# Mutational analysis of a minibinder against UPF0102 protein DHU65_04185

The site on UPF0102 protein DHU65_04185, from Bacillota, poses a mixed chemical problem. Aromatic and aliphatic side chains lie beside exposed backbone groups and charges of both signs, so a binder must cover nonpolar surface without stranding polar groups.

Target sequence: MNGKEADVQKKITGRAGEKAVADYIKSRKMNVLEKNYVTPFGEIDIIAEDDDYIVFIEVKTRSGDRYGAPSEAVDKTKRKHIVDSAKYYLKVTNSTESFTRFDVAEVFSDNGSYAVNYIEDAFYL

Starting binder, 69 residues: SEATREAVRLAREEVAQARANGEKNDHFRLGHLAGRLVRKMKRNPAFAGLTDDEIVAMAKRIVRDELAQ

All structures and binding changes described here are computed predictions, not measurements. Each step mutates the current lead, initially the starting binder. Target residues are labelled as such, and all others belong to the binder.

## Step 1: F28K+R39Q

Both positions lie in helix 2. F28 rests against target V83, K87, L90, T100 and F102, while R39 contacts target Y53 and R101 and forms salt bridges with target E120 and D121. Predicted binding strength for F28K+R39Q is far lower than for the current lead. The variant cannot be placed reliably. A charge in a nonpolar pocket and the loss of ion pairs could both contribute.

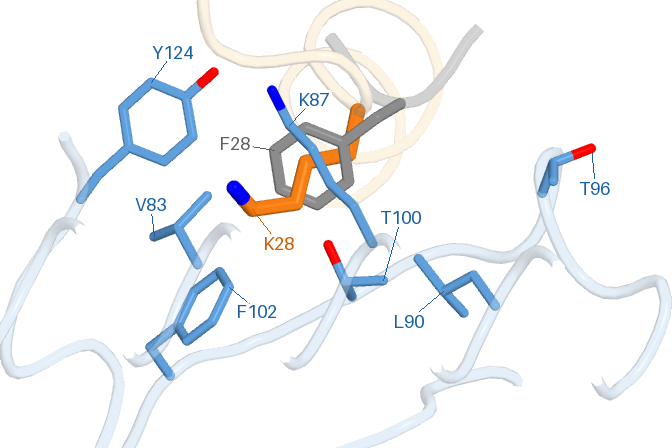
F28K, overlaid on the earlier pose, is shown near target V83, K87, L90 and F102, with the old side chain gray, the new one orange and target residues blue. These views use one predicted model apiece and draw its polar contacts as dashes; only those that persist from model to model count as bonds in the text.

## Step 2: F28M

Methionine replaces the ring that sits among target V83, L90 and F102. The prediction is that F28M reduces binding. No dependable binding geometry emerges. Since methionine is also nonpolar, the pocket probably selects for shape as well as hydrophobicity.

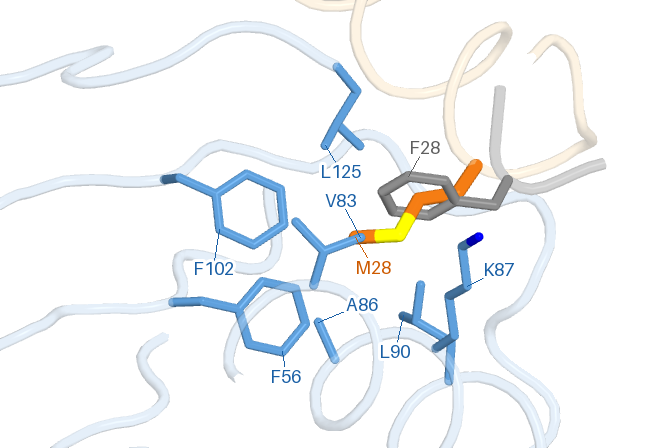
F28M is shown with target V83, K87, L90 and F102.

## Step 3: R39Y

R39 pairs with target E120 and D121, but also lies close to the like charge of target R101. For R39Y, the computed affinity declines. The binder's placement becomes uncertain. The salt bridges may be worth more than any relief from repulsion.

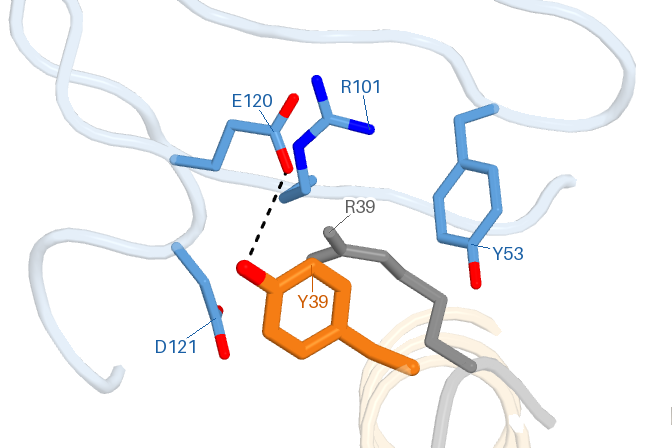
R39Y is shown with target Y53, R101, E120 and D121.

## Step 4: G35A

G35, in helix 2, hydrogen bonds through its backbone to target Y53. Following G35A, the binder is predicted to bind much less tightly. It has no well-defined position on the target. The helix probably approaches too closely here to accommodate even a methyl group.

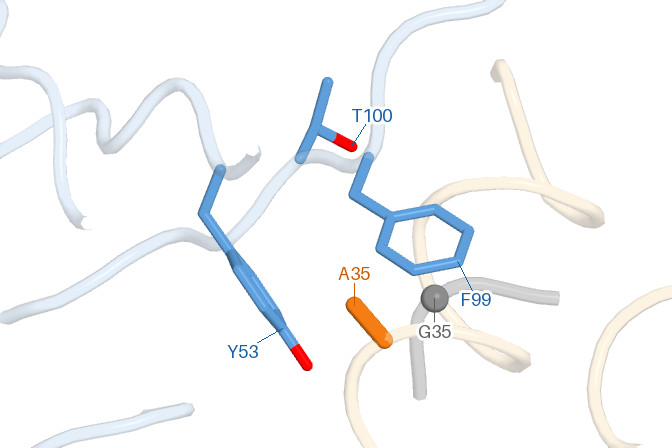
G35A is shown with target Y53, F99 and T100.

## Step 5: Q17R+G31M

Q17, in helix 1, has no consistent target contact, and G31, in helix 2, only grazes target residues E97 through T100. For Q17R+G31M, binding is expected to be much stronger than the current lead's, and both mutations are carried forward.

R17 now lies against target Y124, and M31 against target E97 and F99. Elsewhere, R29 gains a hydrogen bond to the target L125 backbone and R36 packs against target D121, while F28 loses contact with target T100. The longer side chains plausibly cover aromatic surface that was underused, although neither can be credited alone.

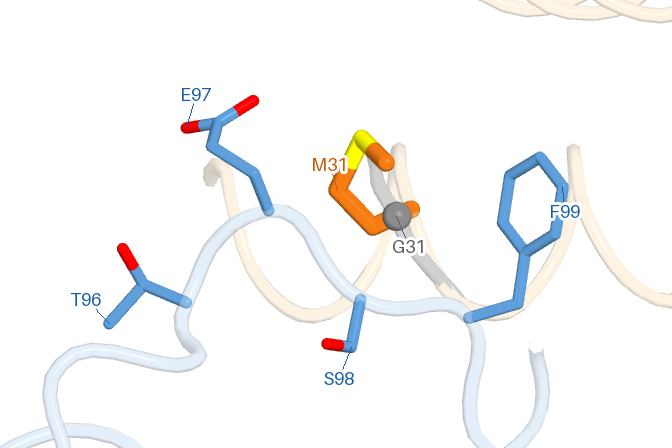
G31M is shown with target T96, E97, S98 and F99.

## Step 6: E23Y+K60E

Loop residue E23 contacts target L125, and K60, in helix 3, brushes target F99. Modelled binding strength for E23Y+K60E falls far below that of the current lead. There is no trustworthy complex to inspect, and the modest original contacts do not explain a loss this large.

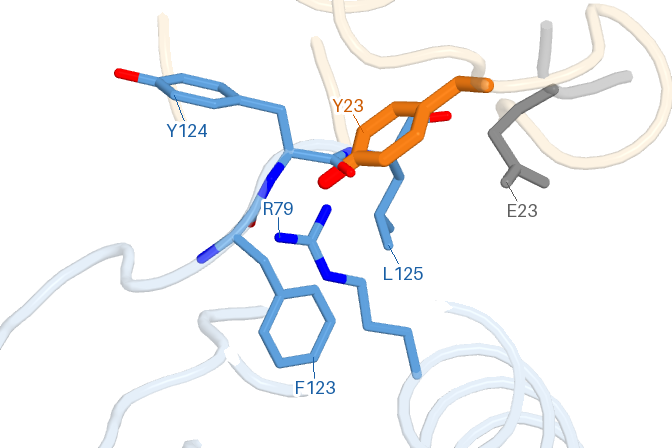
E23Y, overlaid on the earlier pose, is shown with target R79, F123, Y124 and L125.

## Step 7: F28I+R36K

F28 occupies the pocket around target V83, L90 and F102. R36, also in helix 2, forms a salt bridge with target D121 and leans on target Y124. The prediction for F28I+R36K is sharply reduced binding.

I28 no longer reaches target V83, and K36 only skims target Y53 and D121. H32 loses a hydrogen bond to target T100 and its packing against target F102. New contacts from D26 to target Y124 and from A34 to target F99 apparently fail to compensate. Either shorter side chain could be responsible.

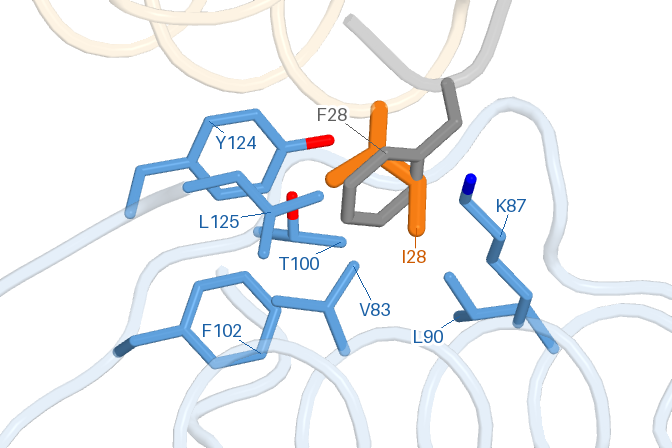
F28I is shown with target V83, K87, L90, F102 and Y124.

## Step 8: A34P

A34 sits within helix 2, in marginal contact with target F99. For A34P, the predicted affinity declines steeply. No reliable bound arrangement is found. Proline lacks the amide hydrogen needed within a helix and likely distorts the segment that carries most of the interface.

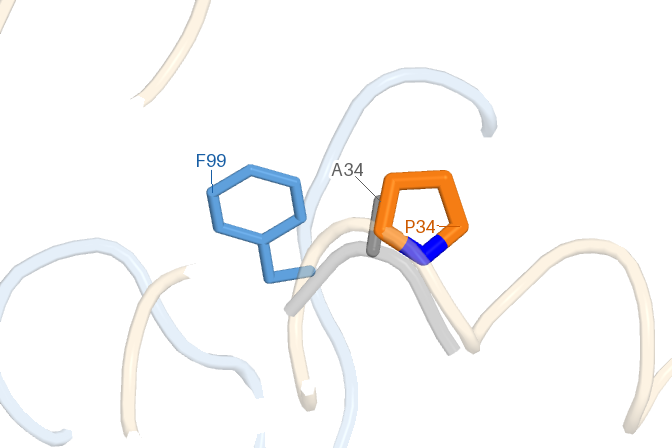
A34P, overlaid on the earlier pose, is shown with target F99.

## Step 9: G35Y

Tyrosine replaces the glycine whose backbone bonds to target Y53. Following G35Y, the binder is expected to hold the target far less tightly. Its placement is unresolved, as with alanine. Similar results for a small and a large substitution suggest that there is no room for a side chain.

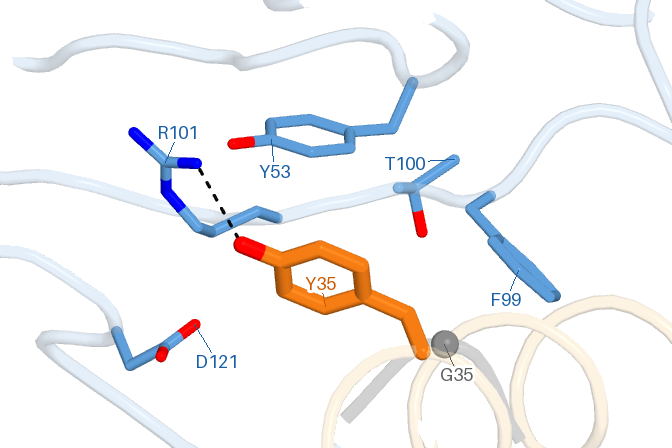
G35Y is shown with target Y53, F99, T100, R101 and D121.

## Step 10: R36M

R36 contacts target Y124 and pairs with target D121. For R36M, expected binding is on par with the current lead's, and the lead is unchanged. M36 keeps the contact with target Y124 without the salt bridge, and R29 adds packing against target L125. The ion pair therefore seems dispensable when nonpolar contact is retained.

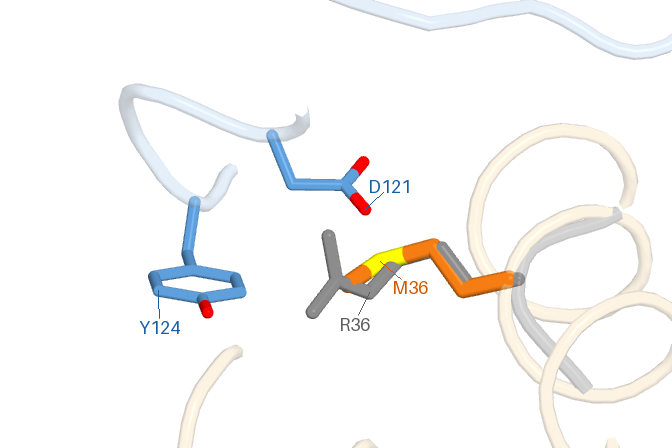
R36M is shown with target D121 and Y124.

## Step 11: R17M

R17 reaches from helix 1 to the ring of target Y124. Predicted binding strength for R17M is about level with the current lead, which keeps its arginine. M17 touches the same ring, suggesting that a long, flexible chain matters more here than a positive charge.

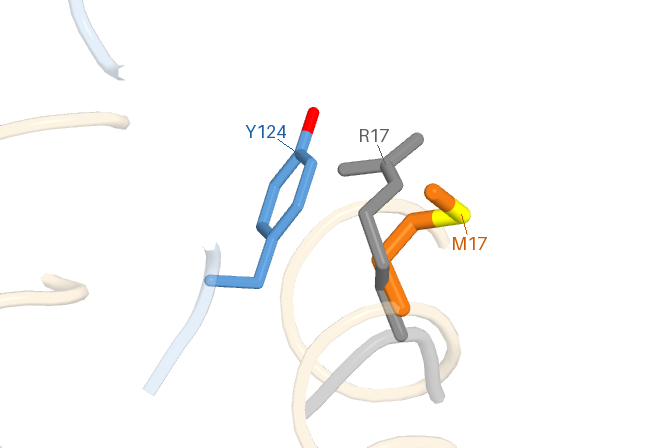
R17M is shown with target Y124.

## Step 12: M31G+H32F

M31 covers target E97 and F99. Its neighbour H32 hydrogen bonds to both the backbone and side chain of target T100 and contacts target F102 and L125. M31G+H32F is predicted to reduce binding greatly.

G31 makes only glancing contact, and F32 meets target F102, Y124 and L125 but cannot form histidine's hydrogen bonds. N21 gains a bond to the target L125 backbone as R29 loses its own, and the D26 salt bridge to target K87 disappears. Lost packing at position 31 and lost polar pairing at position 32 are both plausible causes.

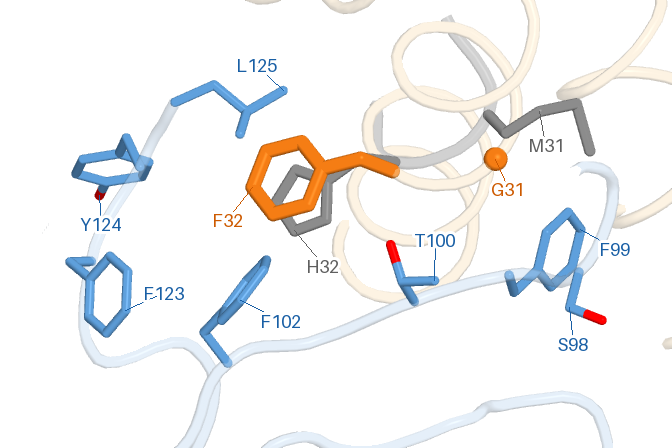
M31G+H32F is shown with target F99, T100, F102, Y124 and L125.

## Step 13: R17W

Tryptophan replaces the arginine lying against target Y124. For R17W, the modelled affinity declines. W17 still contacts that tyrosine, but R29 loses its bond to the target L125 backbone and R36 its packing against target D121. A rigid indole may disturb neighbours that flexible arginine and methionine accommodate.

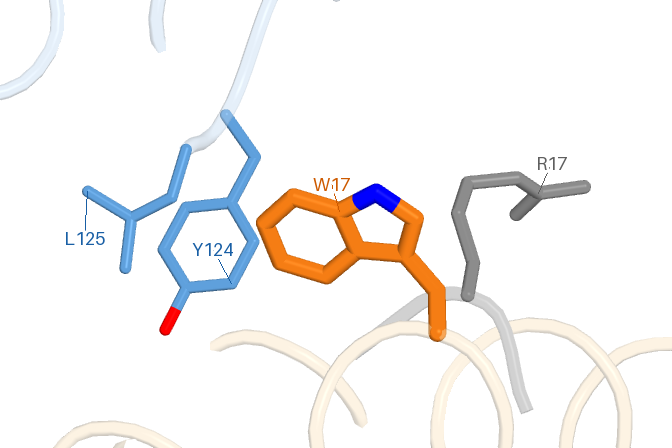
R17W is shown with target Y124 and L125, with the old binder overlaid on the new pose.

## Step 14: K60N

K60, in helix 3, makes only light contact with target F99. Following K60N, the binder is predicted to bind less tightly. N60 remains just within reach of that ring, while R29 loses its bond to the target L125 backbone. The local contacts leave the decline unexplained.

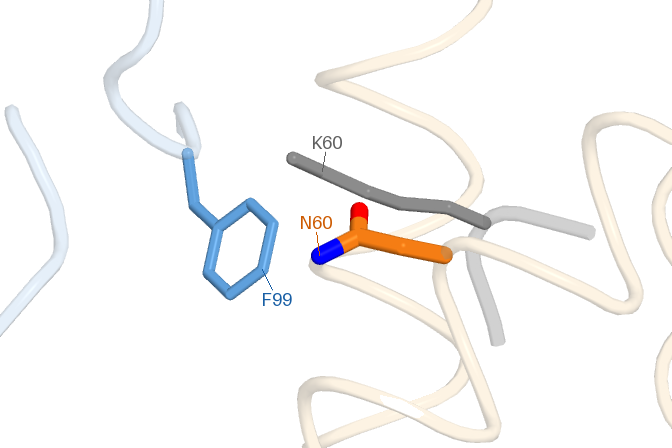
K60N is shown with target F99.

## Step 15: M31S+R39Y

M31 rests on target E97 and F99, while R39 contacts target Y53 and R101 and pairs with target D121. For M31S+R39Y, binding is expected to be much weaker than the current lead's.

S31 scarcely reaches target residues T96 through F99. Y39 hydrogen bonds to target E120 and, through its backbone, to target Y53, but the salt bridge is gone, as is the R29 bond to target L125. R39Y alone is unfavorable in the starting binder, and reduced packing at position 31 may add to its cost.

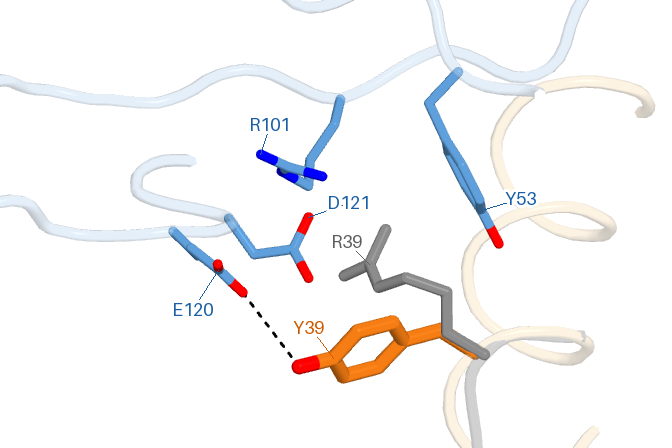
R39Y is shown with target Y53, R101, E120 and D121.

## Step 16: H27S

H27, near the start of helix 2, both contacts and hydrogen bonds to target E97. The prediction for H27S is reduced binding. S27 has no persistent target contact, and the R29 bond to target L125 is lost. Serine is probably too short to reach this target loop.

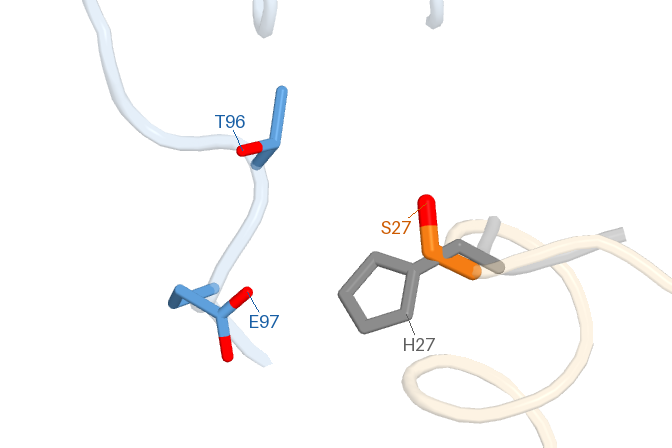
H27S is shown with target T96 and E97.

## Step 17: F28L

F28 contacts target V83, K87, L90, F102 and L125. For F28L, the computed affinity declines. L28 touches target K87, T100 and L125 but misses target V83, L90 and F102, and H32 loses a hydrogen bond to target T100. Added contacts from E14 to target Y124 and from R36 to the target D121 backbone seem unable to offset an underfilled pocket.

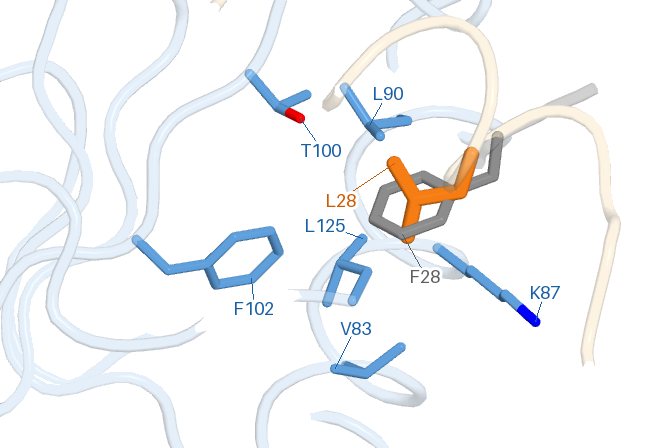
F28L is shown with target V83, K87, L90, T100, F102 and L125.

## Step 18: R29I

R29, in helix 2, hydrogen bonds to the backbone of target L125. Following R29I, the binder is predicted to bind more tightly, and the variant becomes the current lead.

I29 packs against target L125, whose backbone now bonds to R17 and H32. The D26 salt bridge to target K87 and the packing of R36 against target D121 are lost. The gain likely comes from giving the leucine a nonpolar partner while other residues satisfy its backbone.

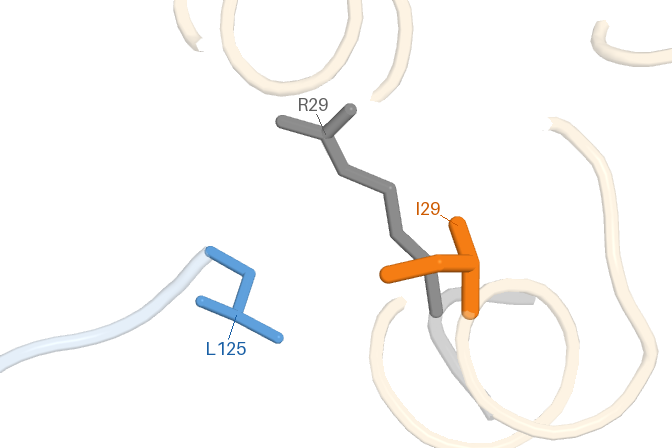
R29I is shown with target L125.

## Final design: Q17R+R29I+G31M

The best design overall carries Q17R+R29I+G31M. Its interface is modelled with confidence, and its predicted binding is far stronger than that of the starting binder.

Final sequence: SEATREAVRLAREEVARARANGEKNDHFILMHLAGRLVRKMKRNPAFAGLTDDEIVAMAKRIVRDELAQ

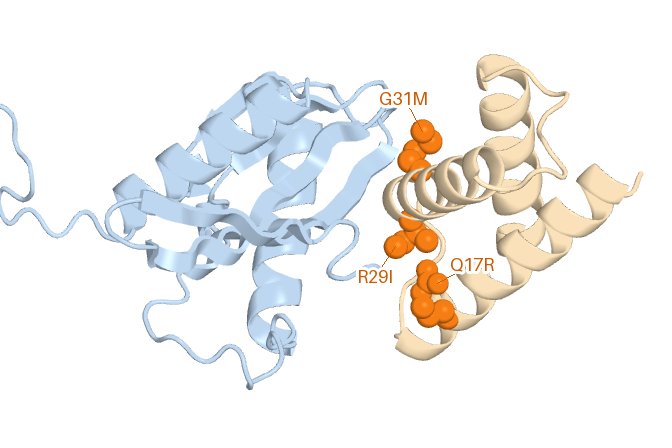
The final complex is shown with the target pale blue, the binder pale orange and the side chains that differ from the start as orange spheres.

## What the target wants from a binder

The predictions favor an interface carried by helix 2. Phenylalanine at position 28 suits the pocket lined by target V83, K87, L90 and F102, and glycine at 35 appears to permit close approach to target Y53. Histidine at 27 reaches target E97, and arginine at 39 pairs with target E120 and D121. Methionine at 31, over target F99, and histidine at 32, bonded to target T100, also appear favored, although that evidence comes only from paired mutations.

Around target Y124 and L125, the predictions favor nonpolar contact together with hydrogen bonds to the backbone. Isoleucine outperforms arginine at position 29, and either arginine or methionine serves at 17 and 36. Lysine is preferred to asparagine at 60, for reasons that remain unclear.

The predictions argue against adding a side chain at position 35, placing proline within helix 2, and replacing F28 even with leucine or methionine. They also disfavor serine at 27, tyrosine at 39 and tryptophan at 17.